Nanobody design against Selenomonas NdpA

The target was the nucleoid-associated protein NdpA from Selenomonas, possibly a single domain of it. The site was a largely helical surface with adjoining loops, where hydrophobic side chains lay among charged ones, many of them acidic.

Target sequence: MNLAKFFSNIPDITCEAKNIRNRKIKDFLDYIHEDISDGDIRDILEFINSGRYTVCWLYIVVFSSFQCLIHHGIWNEALAKAYHEYLVELGWDYEHEIVGKMLSAGDIESVREFCLESKLADEENRTYFMENAIWKGKDYGK

Starting nanobody: DVQLQASGGGSVQAGGSLRLSCVASQNPSTFTSLGWYRQVPGSQRERVALIVKRYIVYAGSVEGRFTISRDNAKNSIYLQMNNLKPEDSAVYYCRARRGRNYWGQGTQVTVSS

Predicted starting complex, target first:
């Protein structure tokens, strides 16, 4: 899979019919769970560092991208702040408030653990959020 | 299996205090988060207070008046509610999370003016 192309196609994928969109998201999840290259890691980092992730309405793609970096030993304060920024964009319940307190305390490890425990990346929750949360957030036109 | 039993609700005058208790069937330290939520009929359940590890957050409307705590030896989670207001009237639920959410049965709090 070409991850740079996948990330650039997210607007089109978001607008696909539910079964086609869910298939493409599943292919992405299966790919990043298996044999990804250093080039793939760079593509994920570019997706985050460019800020494009902040307007990505495929929430499971964003959380799984952060989790993939963590599983490859890539985690730091900048990534923890980027994850928090996405939680703020989602505007959900308590998640951004708790991560905000962890960041204020300099507790980057607790943010890492919280990211890995995200229910959006949990297999049981993936189908639910792909069906119910894909256009949720504060962007009313997207 | 995880079971939570909430208690301590009741009727109180505005400005009064109540202490809610929630007894868990397992040590609270085994959960990744612990919290209290409340619901008024016709509204969605809202967060009141949350513990994740050593970090605590409160809803803005209760901050400074409510205190969440736990006693791991008694398998208990508490919500101390001071300076109660009529708008605090609701059914209160305790919640524990470990992979999934576990909910207690509600306890009614009624604050009269």
């Amino acid at each position: 899979m070409n991850l740079a192309k996948f990330f650039s196609n997210i607007p089109d994928i978001t607008c696909e019919a539910k079964n086609i969109r869910n298939r493409k998201i599943k292919d992405f999840l299966d790919y990043i769970h298996e044999d990804i290259s250093d080039g793939d890691i760079r593509d994920i980092l570019e997706f985050i560092n460019s800020g494009r992730y902040t307007v990505c309405w495929l929430y499971i793609v964003v959380f799984s991208s952060f989790q993939c970096l963590i599983h490859h030993g890539i985690w730091n304060e900048a990534l923890a702040k980027a994850y928090h920024e996405y939680l703020v964009e989602l505007g959900w319940d308590y998640e951004h408030e708790i991560v905000g307190k962890m960041l204020s305390a300099g507790d980057i490890e607790s943010v890492r653990e919280f990211c890995l425990e995200s229910k959006l990346a949990d297999e049981e929750n993936r189908t639910y959020f792909m069906e119910n949360a894909i256009w949720k957030g504060k962007d009313y036109g997207k | 299996d995880v079971q939570l039993q909430a208690s301590g609700g009741g009727s109180v005058q505005a400005g009064g205090s109540l202490r809610l208790s929630c007894v868990a069937s397992q040590n609270p330290s085994t959960f990744t988060s612990l919290g209290w939520y409340r619901q008024v009929p016709g509204s969605q359940r809202e967060r009141v207070a949350l513990i994740v590890k050593r970090y605590i957050v409160y809803a803005g409307s209760v901050e400074g008046r409510f205190t969440i705590s736990r006693d791991n030896a008694k398998n208990s989670i508490y919500l101390q509610m001071n300076n109660l207001k009529p708008e605090d009237s609701a059914v209160y639920y305790c919640r524990a999370r470990r992979g999934r959410n576990y909910w207690g049965q509600g306890t009614q709090v009624t604050v009269s003016s």

Residues were numbered sequentially along each chain, not by an antibody scheme. All structures and binding effects were computed, and confirming them would take experiments. Each variant was made from, and compared with, the best design so far, called the reference.

Val52Leu/Tyr55Thr changed the binder's CDR2, where Val52 lay against target Ile98 and Phe114, and Tyr55 touched target Lys101 and Met102 and hydrogen-bonded to Asp107. In the prediction, the variant looked like a far worse binder than the starting reference. It had no reliable pose, so contacts could not explain the loss.

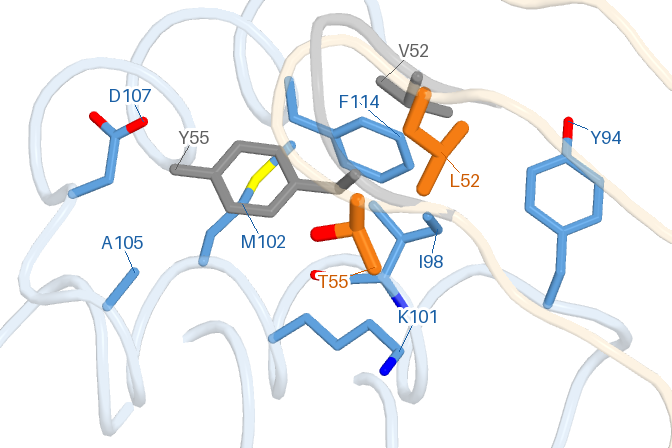
Val52Leu/Tyr55Thr overlaid on the reference pose near target Ile98, Asp107 and Phe114, with old side chains gray, new ones orange and target residues blue. Here and below, any dashes link polar atoms that lie close in one sampled model; the discussion ignores those that don't recur across predictions.

Leu50Arg/Gly99Leu replaced a CDR2 leucine resting on target Tyr94 and Ile98 and a CDR3 glycine grazing target Asp122. With both changes made, the binder was expected to grip far more loosely. It could not be placed confidently, though burying a charge against hydrophobic residues may have been costly.

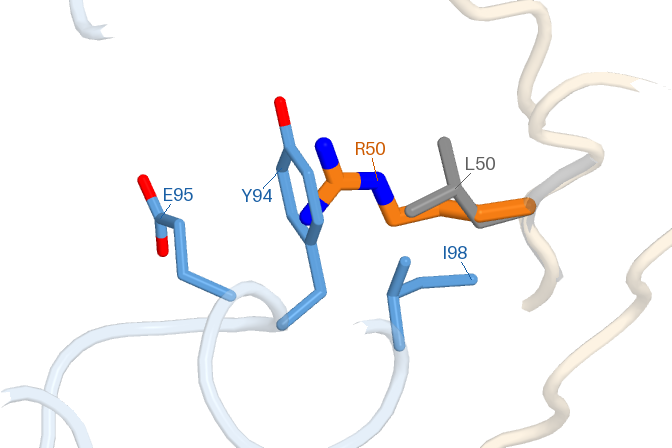
Leu50Arg overlaid on the reference pose near target Tyr94, Glu95 and Ile98.

Val52Leu/Tyr55Ala enlarged the valine facing target Ile98 and Phe114 and removed the ring beside target Met102. This greatly weakened predicted binding. No dependable pose emerged, perhaps partly because alanine could supply neither tyrosine's broad surface nor its hydroxyl.

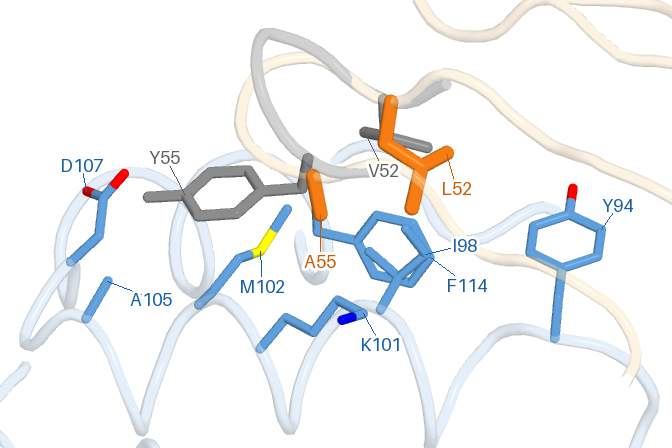
Val52Leu/Tyr55Ala overlaid on the reference pose near target Ile98, Met102 and Phe114.

Arg54His/Tyr55Asn altered both CDR2 partners of target Asp107, the salt-bridging arginine and the hydrogen-bonding tyrosine. The modelled variant looked like a much poorer binder. Its placement was uncertain, and losing both interactions was one possible cause.

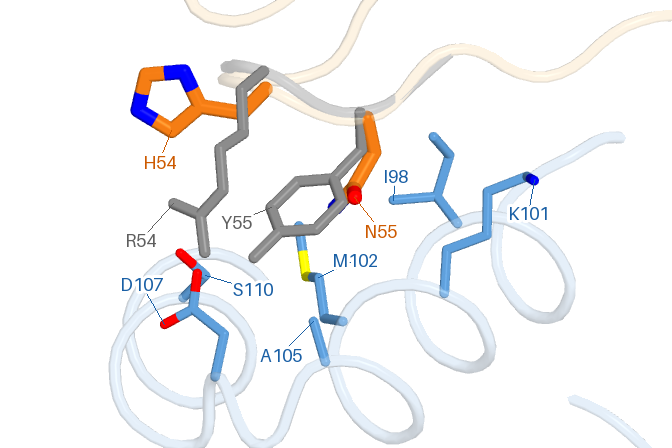
Arg54His/Tyr55Asn overlaid on the reference pose near target Lys101, Met102 and Asp107.

Tyr55Val/Arg95Ile replaced the tyrosine over target Lys101 and Met102, along with a CDR3 arginine that had no stable contact. Once these were made, the predicted grip was far looser. There was no trustworthy pose, and a small hydrophobic residue may have been a poor substitute for the ring.

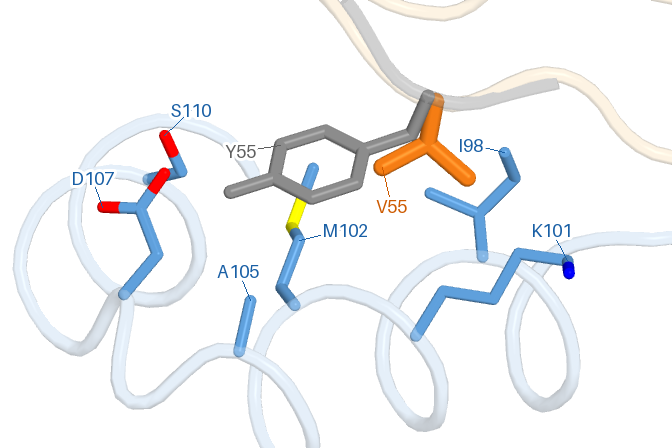
Tyr55Val overlaid on the reference pose near target Lys101, Met102 and Asp107.

Thr32Ala/Tyr55Lys trimmed a CDR1 threonine touching target Glu117 and swapped the tyrosine beside target Asp107 for a cation. The pair sharply weakened computed binding. The pose was unresolved, and any attraction to the aspartate was apparently not enough.

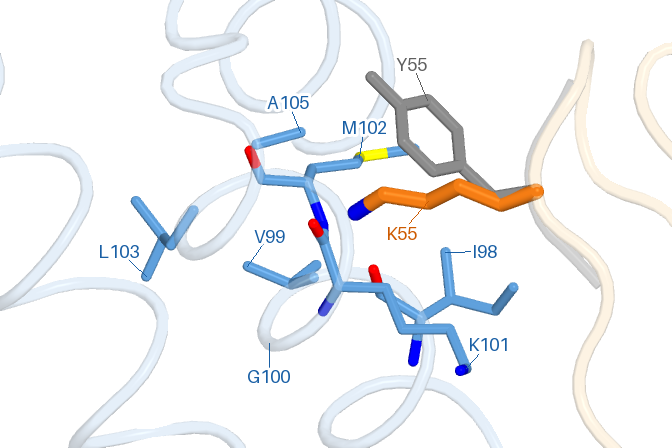
Tyr55Lys overlaid on the reference pose near target Ile98, Lys101 and Met102.

Pro28Thr/Leu50Val changed a CDR1 proline with no stable contact and shortened the leucine on target Tyr94 and Ile98. This variant looked like a far better binder in the prediction and became the reference. Thr28 made no steady contact, and Val50 kept only target Tyr94. However, binder Ser33 and framework Tyr37 gained hydrogen bonds to target Tyr94 and Asp93, respectively. The smaller valine may have let the binder settle closer, although neither change was tested alone.

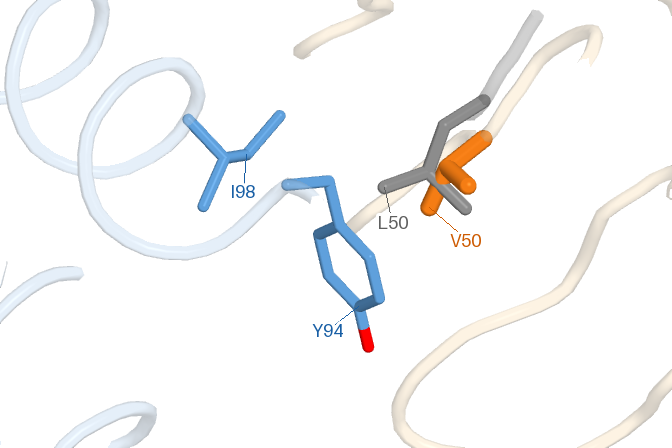
Leu50Val beside target Tyr94 and Ile98.

Tyr55Phe/Val57Leu removed the hydroxyl from the tyrosine bonded to target Asp107 and enlarged a CDR2 valine against target Glu97, Ile98 and Lys101. With these changes, the binder was expected to hold far more loosely than the new reference. No reliable pose was found. The missing hydrogen bond, crowding by leucine or both could have been responsible.

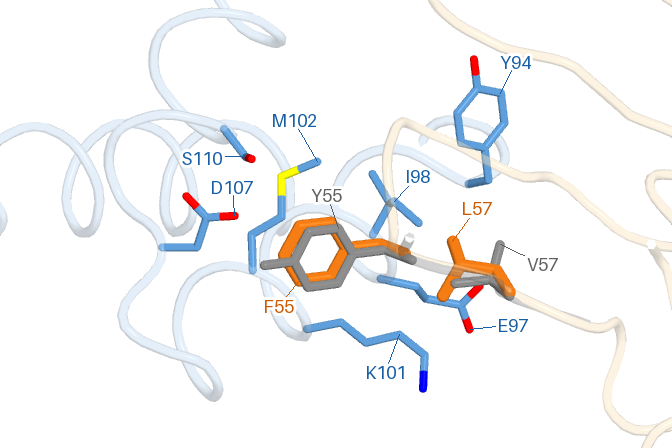
Tyr55Phe/Val57Leu overlaid on the reference pose near target Glu97, Lys101 and Asp107.

Ser33Arg/Ile56Gln replaced the CDR1 serine bonded to target Tyr94 and a CDR2 isoleucine grazing target Ile98 and Lys101. It had little effect on predicted binding and was not kept. Arg33 retained the bond, lay against target Tyr94 and Phe114, formed a salt bridge with Glu95 and bonded to the Glu117 backbone. Binder Gln56 made a backbone hydrogen bond to target Lys101. The cost of desolvating and ordering an arginine may have offset these gains.

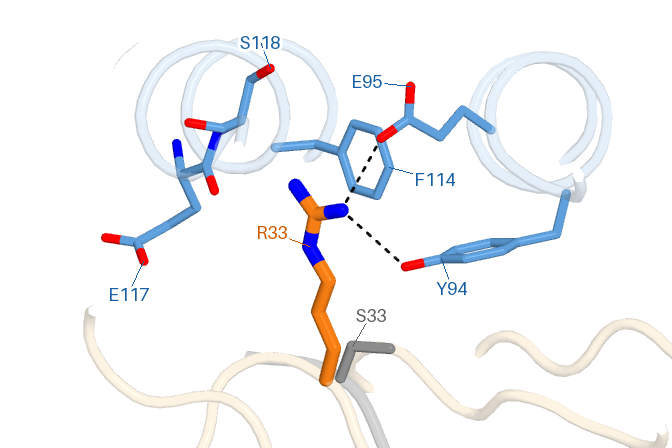
Ser33Arg among target Tyr94, Glu95, Phe114 and Glu117.

Val52Leu/Ile56Leu changed the valine now nestled among target Ile98, Met102 and Phe114, plus the isoleucine skimming target Lys101. The variant was modelled as a far worse binder. The pose shifted, Leu52 lost target Met102, and the contacts of binder Thr32, Ser33 and Tyr37 with target Glu117, Tyr94 and Asp93 suffered too. Leucine was plausibly too bulky at position 52.

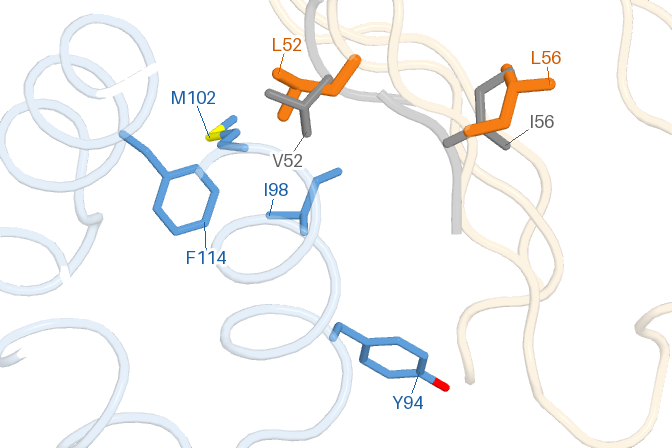
Val52Leu/Ile56Leu near target Ile98, Met102 and Phe114.

Arg97Tyr/Arg100Tyr replaced two CDR3 arginines, the first brushing target Tyr94 and Glu117 through Lys119, the second without a steady partner. Once changed, the binder was expected to grip about as tightly as the reference, which stayed. Tyr97 rested on target Lys119, Tyr100 grazed target Glu123, and binder Ser33 gained packing against target Tyr94. These additions were perhaps too minor to matter.

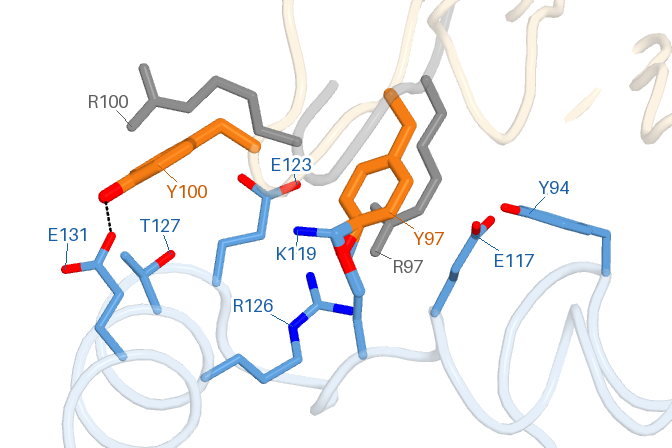
Arg97Tyr/Arg100Tyr near target Tyr94, Lys119 and Glu123.

Val52Leu/Arg100Leu changed the valine on target Ile98, Met102 and Phe114 and the unengaged CDR3 arginine. This greatly weakened predicted binding. Leu52 kept target Phe114 but traded Ile98 and Met102 for Glu113 and Glu117. Binder Tyr55 lost target Ala105, and Leu100 found no partner. Leucine again seemed to fit the hydrophobic patch poorly.

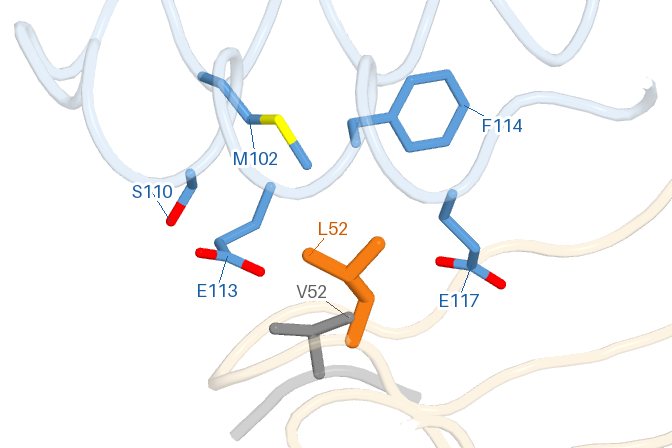
Val52Leu near target Glu113, Phe114 and Glu117, with the reference overlaid on the new pose.

Lys53Asn/Arg97Ile removed a CDR2 lysine that hydrogen-bonded to target Ser110 and paired with Glu113, plus the arginine brushing target Tyr94. The computed variant looked like a much weaker binder. Asn53 only grazed target Ser110, Ile97 only grazed target Tyr94, and binder Arg95 stopped packing against that tyrosine. The lost salt bridge probably contributed.

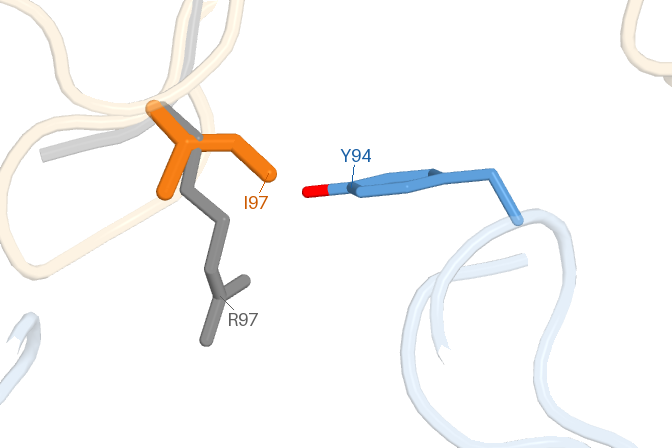
Arg97Ile near target Tyr94, with the reference overlaid on the new pose.

Arg54Ile/Arg95Gly replaced the arginine paired with target Asp107 and the one that now lay against and hydrogen-bonded to target Tyr94. With both gone, the predicted grip was looser. Neither new residue held a contact, and binder Tyr55 lost target Ala105. Both replacements probably lacked the reach and polarity these partners required.

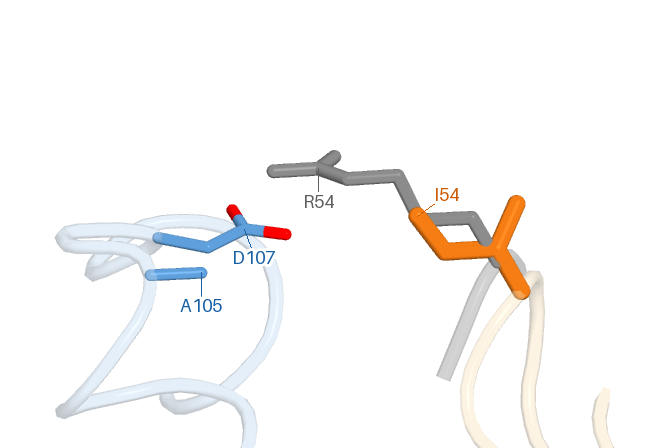
Arg54Ile near target Ala105 and Asp107.

Ser33Tyr/Arg95Gln changed two residues that hydrogen-bonded to target Tyr94. The pair weakened modelled binding. Tyr33 leaned on the target ring without a hydrogen bond, and Gln95 made no lasting contact, suggesting that packing did not repay the lost bonds.

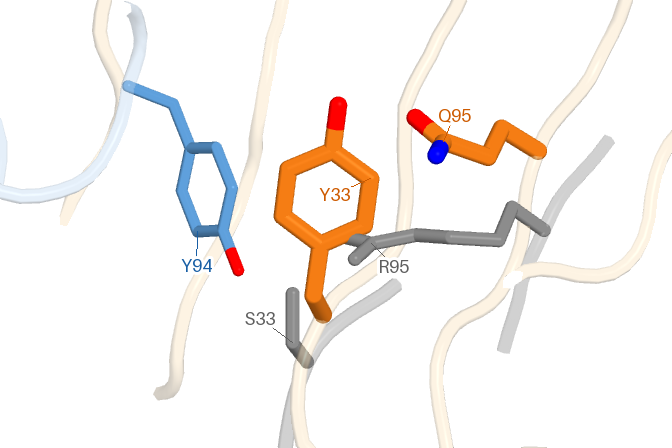
Ser33Tyr/Arg95Gln around target Tyr94.

Tyr55Ile/Ile56Phe replaced the tyrosine spanning target Lys101, Met102, Ala105 and Asp107, and its lightly engaged neighbor. The variant looked like a far worse binder in the prediction. It had no dependable pose, and a ring one position along apparently could not stand in for the tyrosine.

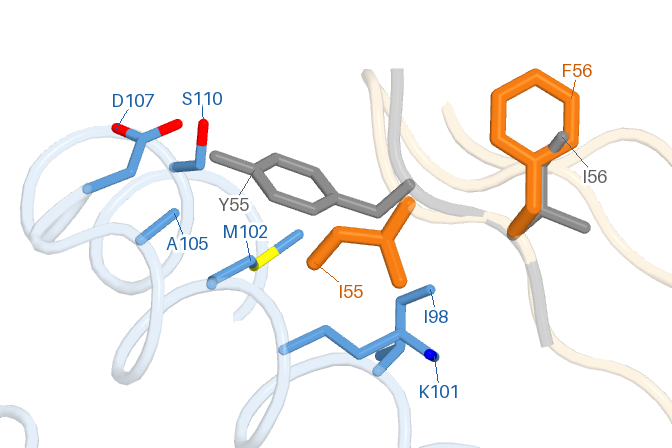
Tyr55Ile/Ile56Phe overlaid on the reference pose near target Lys101, Met102 and Asp107.

Thr32Val/Ile56Glu changed the threonine on target Glu117 and the isoleucine grazing target Ile98 and Lys101. Once these were made, the binder was expected to grip more tightly, and it became the reference. Val32 kept target Glu117 and added Phe114, while Glu56 made a backbone hydrogen bond to target Lys101. Binder Ser33 gained packing against target Tyr94 as framework Arg47 lost it. A methyl in place of a hydroxyl may have suited the phenylalanine, and glutamate may have complemented the lysine's charge, but the two effects were not separated.

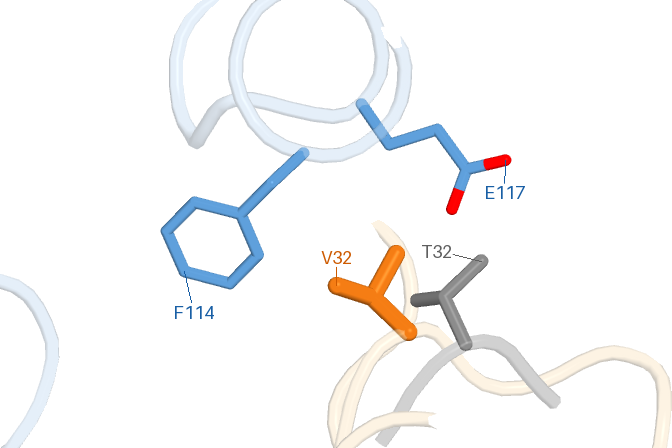
Thr32Val beside target Phe114 and Glu117.

The best design overall carried Pro28Thr/Thr32Val/Leu50Val/Ile56Glu. It had a confidently modelled interface and was predicted to bind far better than the start.

Final sequence: DVQLQASGGGSVQAGGSLRLSCVASQNTSTFVSLGWYRQVPGSQRERVAVIVKRYEVYAGSVEGRFTISRDNAKNSIYLQMNNLKPEDSAVYYCRARRGRNYWGQGTQVTVSS

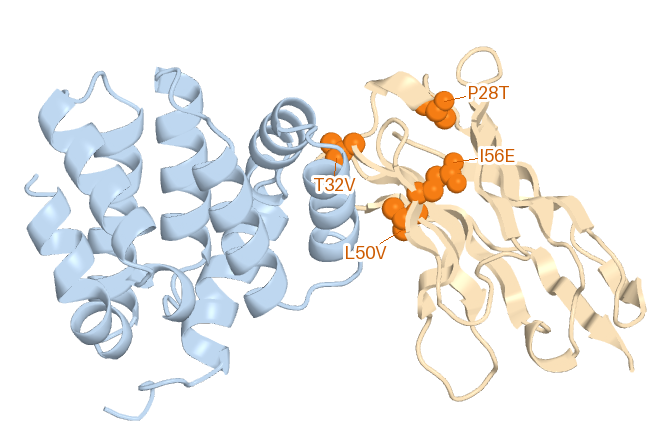
The final complex, with the target pale blue, the binder pale orange and side chains differing from the start as orange spheres.

The predictions favored an interface carried by the binder's CDR2. Compact valines at 50, 52 and 57 covered target Tyr94, Ile98, Met102 and Phe114. Tyr55 offered both a ring for packing and a hydroxyl for target Asp107, while the positive Lys53 and Arg54 paired with target Glu113 and Asp107. Around this core, the favored binder had a small hydrophobic residue at 32 and glutamate at 56, with Ser33, Arg95 and Arg97 meeting target Tyr94, and framework Tyr37 and Arg47 meeting target Asp93.

The predictions argued against replacing Tyr55, putting leucine at 52 or arginine at 50, and giving up the salt bridges or the hydrogen bonds to target Tyr94. Extra contacts from arginine at 33 or tyrosines in CDR3 brought no clear gain. Because the changes always came in pairs, each of these preferences remained an inference.